Mutating an antibody Fv against 5-carboxymethyl-2-hydroxymuconate isomerase

The target is 5-carboxymethyl-2-hydroxymuconate isomerase from Roseobacteraceae.

Target sequence: MPHLTLEHSAPLAESHDLQALCQALFDSLAALPEVPNPSSLKIRTIPCPVWVIGSEPSSFVHGTLLALPGRTDAQKAAMTAAVISTLSEFLPDVGSLSVNFGVLDAAYDKRTL

Starting Fv, with the heavy chain (HC) and light chain (LC) each numbered sequentially: VH: QVQLQESGPGLVKPSETLSLTCTVSGFPVKNQMWHWVRQAPGKGLEWLGVIFPEGTVDYNTPFTSRLTISVDTSKNQFSLKLSSVTAADTAVYYCARSRSSDFDHWGQGTLVTVSS VL: EIVLTQSPDFQSVTPKEKVTITCRASQSVHKHLHWYQQKPDQSPKLLIKHASTLASGIPSRFSGSGSGTDFTLTINSLEAEDAATYYCQQGYDYPFTFGQGTKLEIK

Co-folded model of the target and the binder:
Amino acid sequence: MPHLTLEHSAPLAESHDLQALCQALFDSLAALPEVPNPSSLKIRTIPCPVWVIGSEPSSFVHGTLLALPGRTDAQKAAMTAAVISTLSEFLPDVGSLSVNFGVLDAAYDKRTL
Amino acid sequence: QVQLQESGPGLVKPSETLSLTCTVSGFPVKNQMWHWVRQAPGKGLEWLGVIFPEGTVDYNTPFTSRLTISVDTSKNQFSLKLSSVTAADTAVYYCARSRSSDFDHWGQGTLVTVSS
Amino acid sequence: EIVLTQSPDFQSVTPKEKVTITCRASQSVHKHLHWYQQKPDQSPKLLIKHASTLASGIPSRFSGSGSGTDFTLTINSLEAEDAATYYCQQGYDYPFTFGQGTKLEIK
């Protein structure tokens, strides 16, 4: 059930292959024991046409990684580590990279075809 | 390209603190998972613990009260401190990196002897 | 904690023969089982990751198989340079653990 949303400064979509980035993130997370069912991974980008950050270069990616309850602190840290290491390798010139782990409510519903 | 090198005293007295540093070359220490593994002479490998990019640690159960792993990004290093050592802590100590759960890079190892 | 038991502890092998080393986990580790080679006075070297994926730069005579609790490292046509100690390691759950090792010698 993990959802990864990458909010980013909009020009990044013109200067980097964000589809390839999403695939690299998928592959990194799928290799983790903390992601037992990789077919449930959903990764997407959201361009931000307006932004301000307090540092240079003035570009960013922020990941929000949401998953169901039940993981330990170390398991959550392994998942965010996979994301931040992949972002760092793919985007060495982006000014700010960050990711946070959020816990989905147990009231979570889905349907898959 | 990525190289890991352990350094520190080869001899430590019982009850004192064993302190080691791993210097990372060819790659930033930031935003990676770093591990310490040891091997007593003639014995197998023992995982000691990991530090994650955000600073969370996980230590092997026997070491939870004695082990500290930390990162120094300004020096591109990470370190191990093991307090209250005994002869049982005599081993070759390795630093290592993981990308998922396998150790793809290892230091050369450094022997630490605990002796009076 | 997940215990890994390797078999055999020691094997003396003729060059060019096929060698099989097994690793059994005390509970399922799915495919999060990795193999290392360690030569005397050297650090371990990753051979196989995730049960069956060959690590970069490793000769194709090495292969791995298995999932769950039973895993196998195979060396097809052993070479003299393969004399070493081999370890399995599980990366499924903390603490990460290693098997006790299998020492291979050349006859």

All structures and binding changes here are a computational model's predictions, and none is measured.

The first mutant combines M to I at HC position 33 with H to R at LC position 30, and it shows better predicted binding than the start. In CDR-H1, isoleucine rests against target A81 just as methionine does. In CDR-L1, the histidine has no lasting contact, whereas arginine hydrogen bonds to the backbone of target P33 and P36 and lies against P36. Arginine's long reach and donor groups suit a loop with exposed carbonyls. That makes it the likelier contributor, though the pair doesn't separate the two effects. Both mutations enter the parent sequence, the best design so far, against which each new mutant is compared.

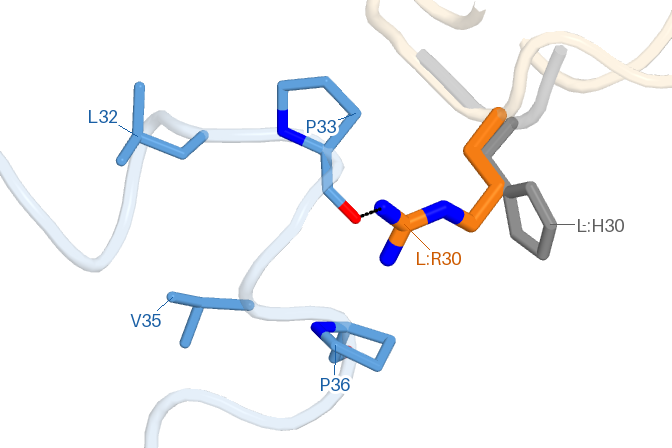
H to R at LC position 30 beside target L32, P33, V35 and P36, with the old side chain gray, the new one orange and target residues blue. Each close-up shows one of several predicted models, with close polar atoms joined by dashes; a bond that most other predictions lack is treated as absent in the text.

What R to D at HC position 99 produces is much weaker predicted binding. In the parent sequence, this CDR-H3 arginine forms a salt bridge with target E89. With aspartate, the complex can't be modelled reliably, so its contacts are unknown. The charge reversal probably turns an attraction to that glutamate into a repulsion.

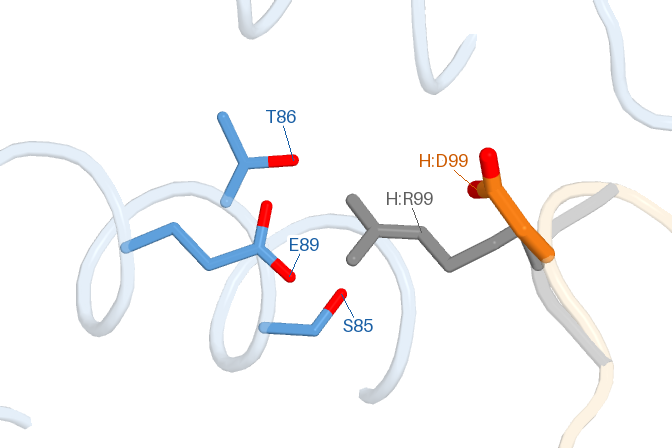
R to D at HC position 99, laid onto the parent's pose near target S85, T86 and E89.

R to V at HC position 99, when placed in the parent sequence, shifts predicted binding unfavorably. The salt bridge to target E89 gives way to a glancing contact with target L32. A short, neutral side chain presumably forfeits the attraction without adding repulsion, which would explain why it costs less than aspartate.

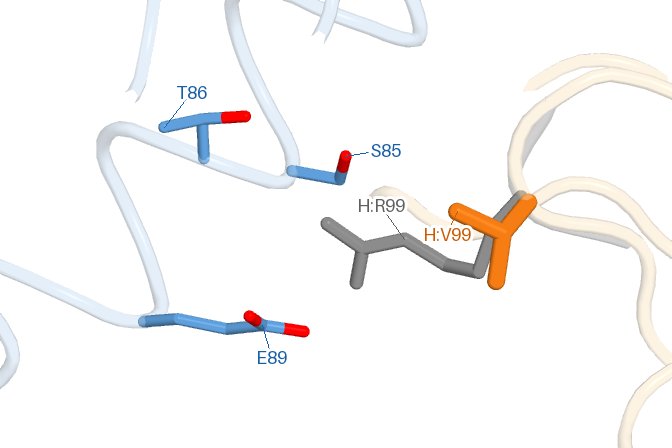
R to V at HC position 99, with target S85, T86 and E89.

The mutant with S to T at HC position 101 shows better predicted binding. Serine at this CDR-H3 position makes no consistent contact, while threonine sits against target P33. Next door, HC S100 gains a hydrogen bond to the backbone of target A31. Threonine keeps the hydroxyl and adds a methyl group, which plausibly suits the nonpolar proline ring and may steady the loop. This mutation is carried forward.

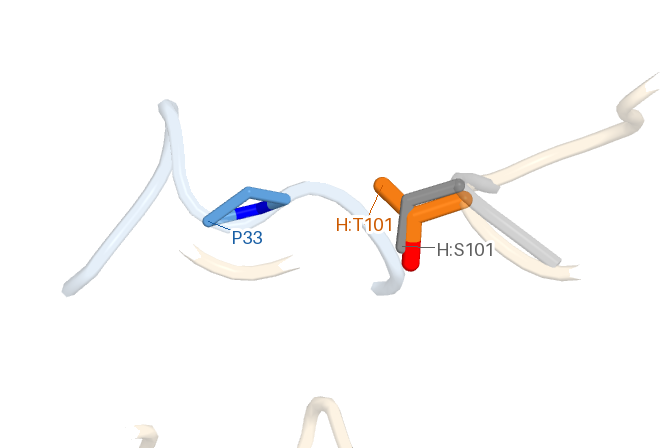
S to T at HC position 101, with target P33.

What E to Y at HC position 54 and H to L at LC position 32 produce together is much weaker modelled binding. The CDR-H2 glutamate only grazes target A77 and T80, and tyrosine finds no stable partner. In CDR-L1, histidine lies against target L32 and P33, while leucine meets target P33 and Q75. The pose shifts: HC Q32 gains a hydrogen bond to target S85, but HC F52 and HC D58 lose target A74, and HC T56 loses target D73. That loosening of CDR-H2 may explain the loss, although neither mutation can be blamed alone.

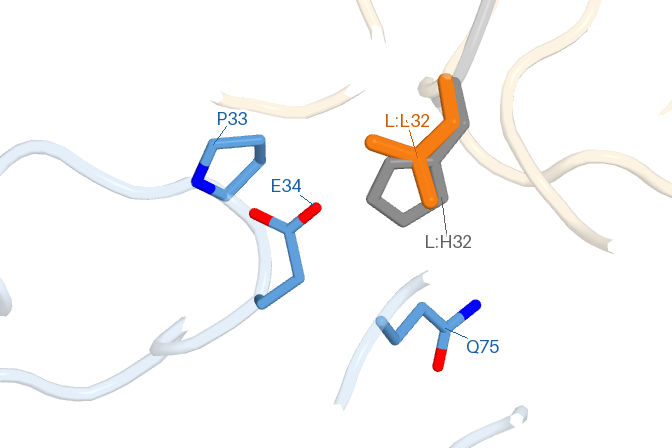
H to L at LC position 32, with the old binder laid onto the new pose near target P33, E34 and Q75.

Placed in the parent sequence, R to I at LC position 30 shifts predicted binding sharply for the worse. No dependable pose emerges, so the explanation has to come from what is removed. An isoleucine side chain can't donate arginine's hydrogen bonds to the backbone of target P33 and P36, which suggests that nonpolar bulk alone serves this spot poorly.

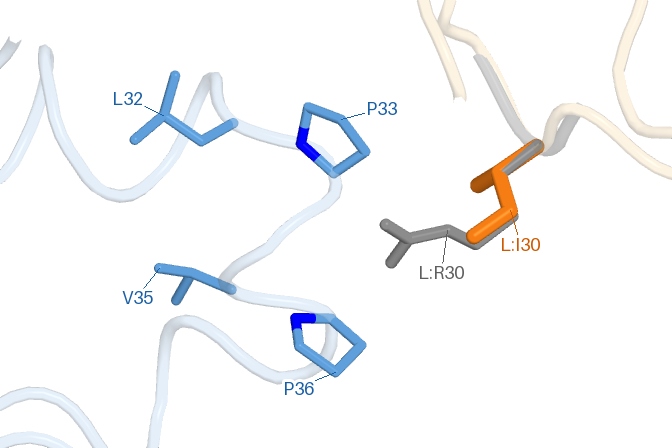
R to I at LC position 30, laid onto the parent's pose near target L32, P33, V35 and P36.

The mutant with R to Y at HC position 99 shows poorer predicted binding. Tyrosine hydrogen bonds to target S28, but the salt bridge with target E89 is gone. A neutral hydrogen bond elsewhere apparently doesn't repay the loss of the charge pair, so arginine stays.

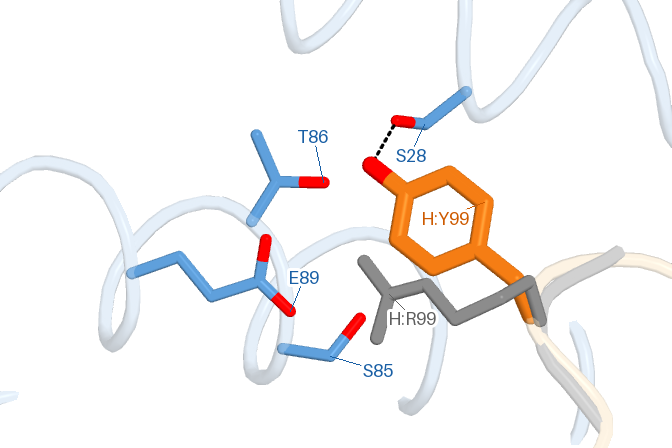
R to Y at HC position 99, with target S28, S85, T86 and E89.

What E to S at HC position 54 produces is tighter predicted binding. Glutamate brushes target A77 and T80, and serine brushes only A77, so the contacts don't explain the gain. One possibility is that a small neutral residue avoids the cost of holding an unpaired charge near the target helix. Serine joins the parent sequence.

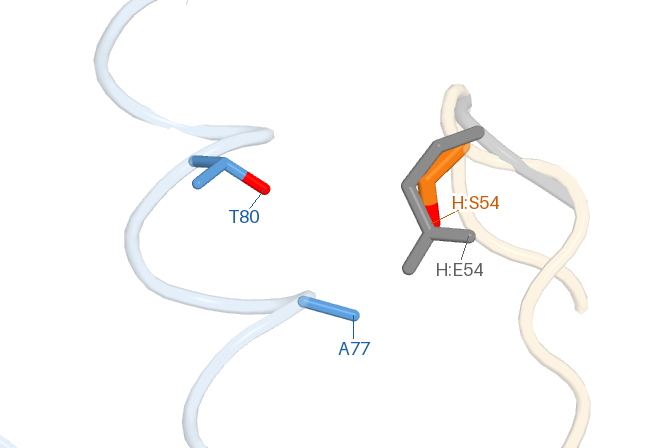
E to S at HC position 54, with target A77 and T80.

Putting F to Y at HC position 52 into the parent sequence shifts computed binding unfavorably. This CDR-H2 phenylalanine covers target A74, A77 and A78, a helical patch of methyl groups well suited to a nonpolar ring. Tyrosine keeps target A77 and A78 but loses A74, while HC S100 picks up packing against target A31. The added hydroxyl may be hard to accommodate among side chains that can't hydrogen bond to it.

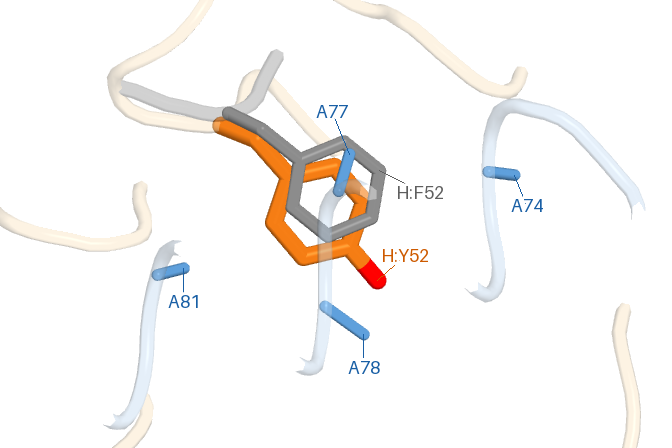
F to Y at HC position 52, with target A74, A77, A78 and A81.

The mutant pairing N to G at HC position 31 with R to S at LC position 30 shows much poorer predicted binding. The CDR-H1 asparagine rests against target I84 and hydrogen bonds to target S88, whereas glycine only skims target A81, I84 and S85. In the LC, serine retains none of arginine's hold on target P33 and P36, probably because it is too short. The Fv adopts a different pose, as might follow from releasing the helix and the loop at once.

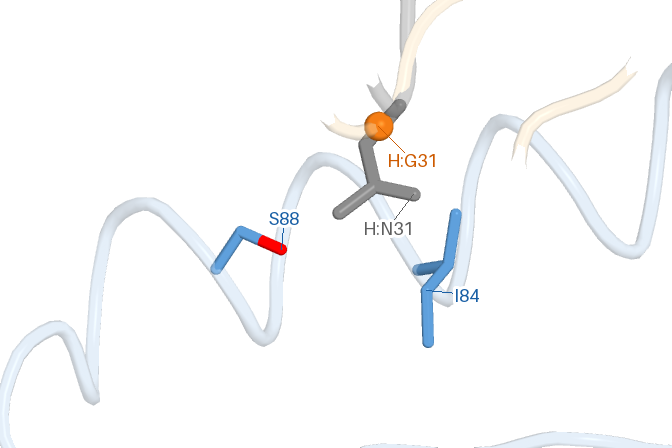
N to G at HC position 31 in the double mutant, with target I84 and S88.

On its own, N to G at HC position 31 produces weaker predicted binding, though the loss is smaller than the pair's. Without a side chain, it has only faint contact with target I84 and S85 and no hydrogen bond to target S88. The comparison suggests that the asparagine contributes, and that losing LC R30 adds its own penalty in the double mutant.

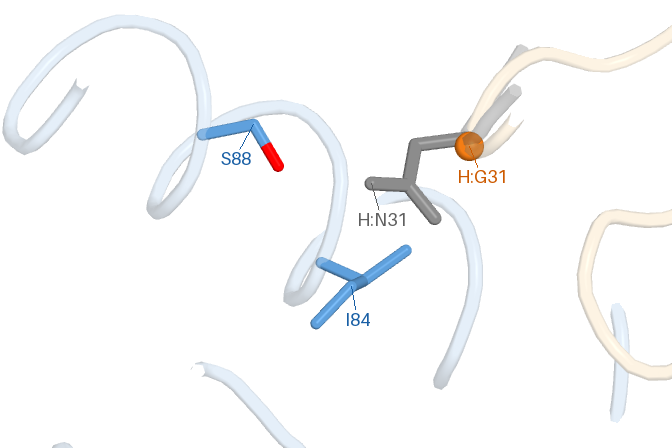
N to G at HC position 31 alone, with target I84 and S88.

N to T at HC position 31, when placed in the parent sequence, leaves predicted binding about where it was. Threonine lies against target S88, replacing asparagine's hydrogen bond there and its contact with target I84. Taken with glycine, this implies that having a small side chain against the helix matters more than that particular hydrogen bond. The parent sequence keeps asparagine.

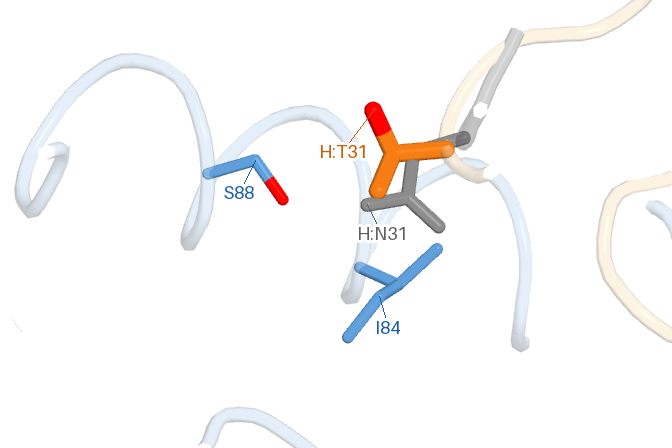
N to T at HC position 31, with target I84 and S88.

The mutant with S to M at HC position 100 shows poorer modelled binding. Serine hydrogen bonds to the backbone of target A31, while methionine simply leans against that residue. LC R30 also loses its hydrogen bond to the backbone of target P36. The larger, nonpolar side chain seems to give up a useful polar contact and disturb the fit along the adjoining target loop.

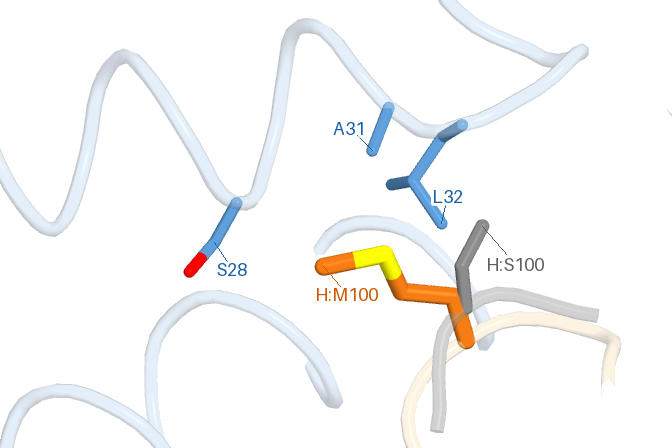
S to M at HC position 100, with target S28, A31 and L32.

What F to K at HC position 52 produces is far weaker predicted binding. Of the alanine patch under the ring, lysine keeps only target A77, and the pose shifts. New hydrogen bonds link HC Q32 to target S85 and HC S100 to target E34, and HC I33 reaches target A77. Meanwhile HC T56 leaves target A77, HC D58 leaves target A74, and the salt bridge from HC R99 to target E89 breaks. A flexible, charged side chain is a poor match for alanines, and the spread of changes suggests the ring helps position the whole Fv.

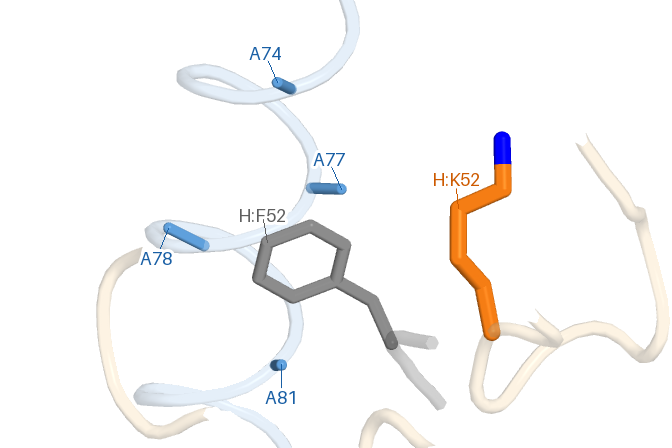
F to K at HC position 52, with target A74, A77, A78 and A81.

Introduced together, S to I at HC position 100 and H to V at LC position 32 shift predicted binding strongly for the worse. Isoleucine trades the hydrogen bond to the target A31 backbone for contact with target L32. Valine scarcely reaches target P33, where histidine fits against both target L32 and P33, and LC R30 loses its bond to the target P33 backbone. Either mutation could be responsible, but together they appear to loosen the hold on this loop.

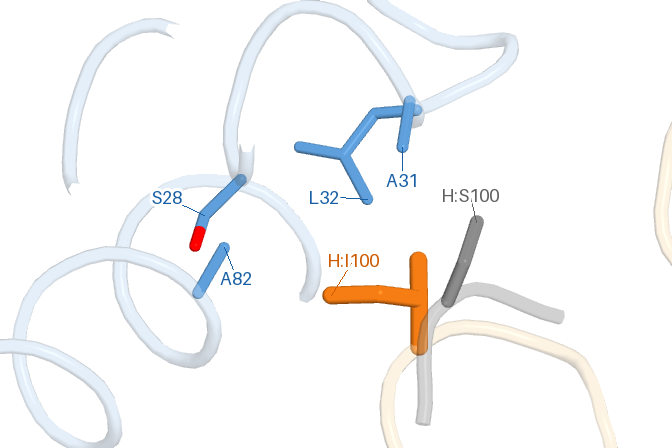
S to I at HC position 100, with target S28, A31, L32 and A82.

The mutant with D to R at HC position 58 shows much poorer predicted binding. This CDR-H2 aspartate sits against target A74, and the arginine version yields no trustworthy pose. Arginine may be too large here or bring an unsuitable charge, but the aspartate has no salt bridge to the target, and the contacts leave the cause open.

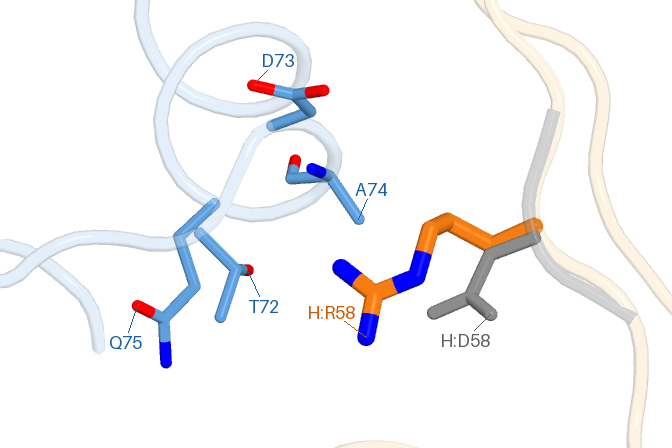
D to R at HC position 58, laid onto the parent's pose near target T72, D73, A74 and Q75.

The best design in the series carries M to I at HC position 33, E to S at HC position 54, S to T at HC position 101 and H to R at LC position 30. It is predicted to bind far better than the start, and its interface is modelled with confidence.

Its sequence: VH: QVQLQESGPGLVKPSETLSLTCTVSGFPVKNQIWHWVRQAPGKGLEWLGVIFPSGTVDYNTPFTSRLTISVDTSKNQFSLKLSSVTAADTAVYYCARSRSTDFDHWGQGTLVTVSS VL: EIVLTQSPDFQSVTPKEKVTITCRASQSVRKHLHWYQQKPDQSPKLLIKHASTLASGIPSRFSGSGSGTDFTLTINSLEAEDAATYYCQQGYDYPFTFGQGTKLEIK

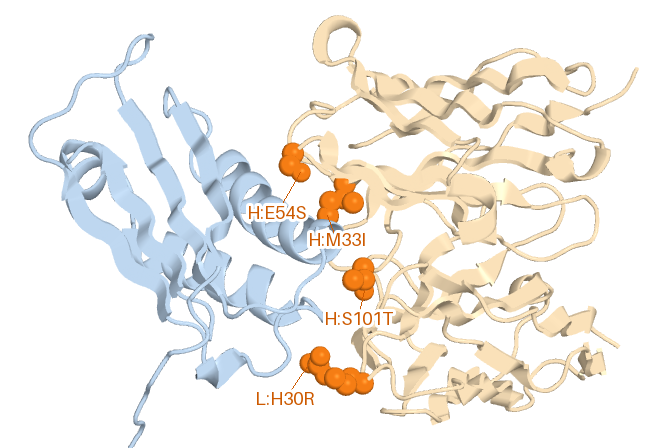
The whole final complex, with the target pale blue, the binder pale orange and the side chains that differ from the start as orange spheres.

For this target, the predictions favor nonpolar cover over the alanine-rich helix. That means phenylalanine at HC position 52 across target A74, A77 and A78, with HC I33 against target A81 and HC P53 against target A81 and I84. Around that core they favor compact polar residues: asparagine or threonine at HC position 31, serine at HC position 54, and the original HC T56 and HC D58. HC position 99 does best with arginine, paired with target E89.

Along the target stretch from A31 to P36, the predictions favor side chains that hydrogen bond to the backbone, a long arginine at LC position 30 and a small serine at HC position 100. They also favor close packing around target P33, supplied by HC T101, LC H32 and LC Y92. They argue against a hydroxyl or positive charge at HC position 52, charge reversal at HC positions 58 and 99, glycine at HC position 31, and nonpolar replacements for the backbone-binding residues. LC H32 is also safer left alone, although the evidence for that comes only from double mutants.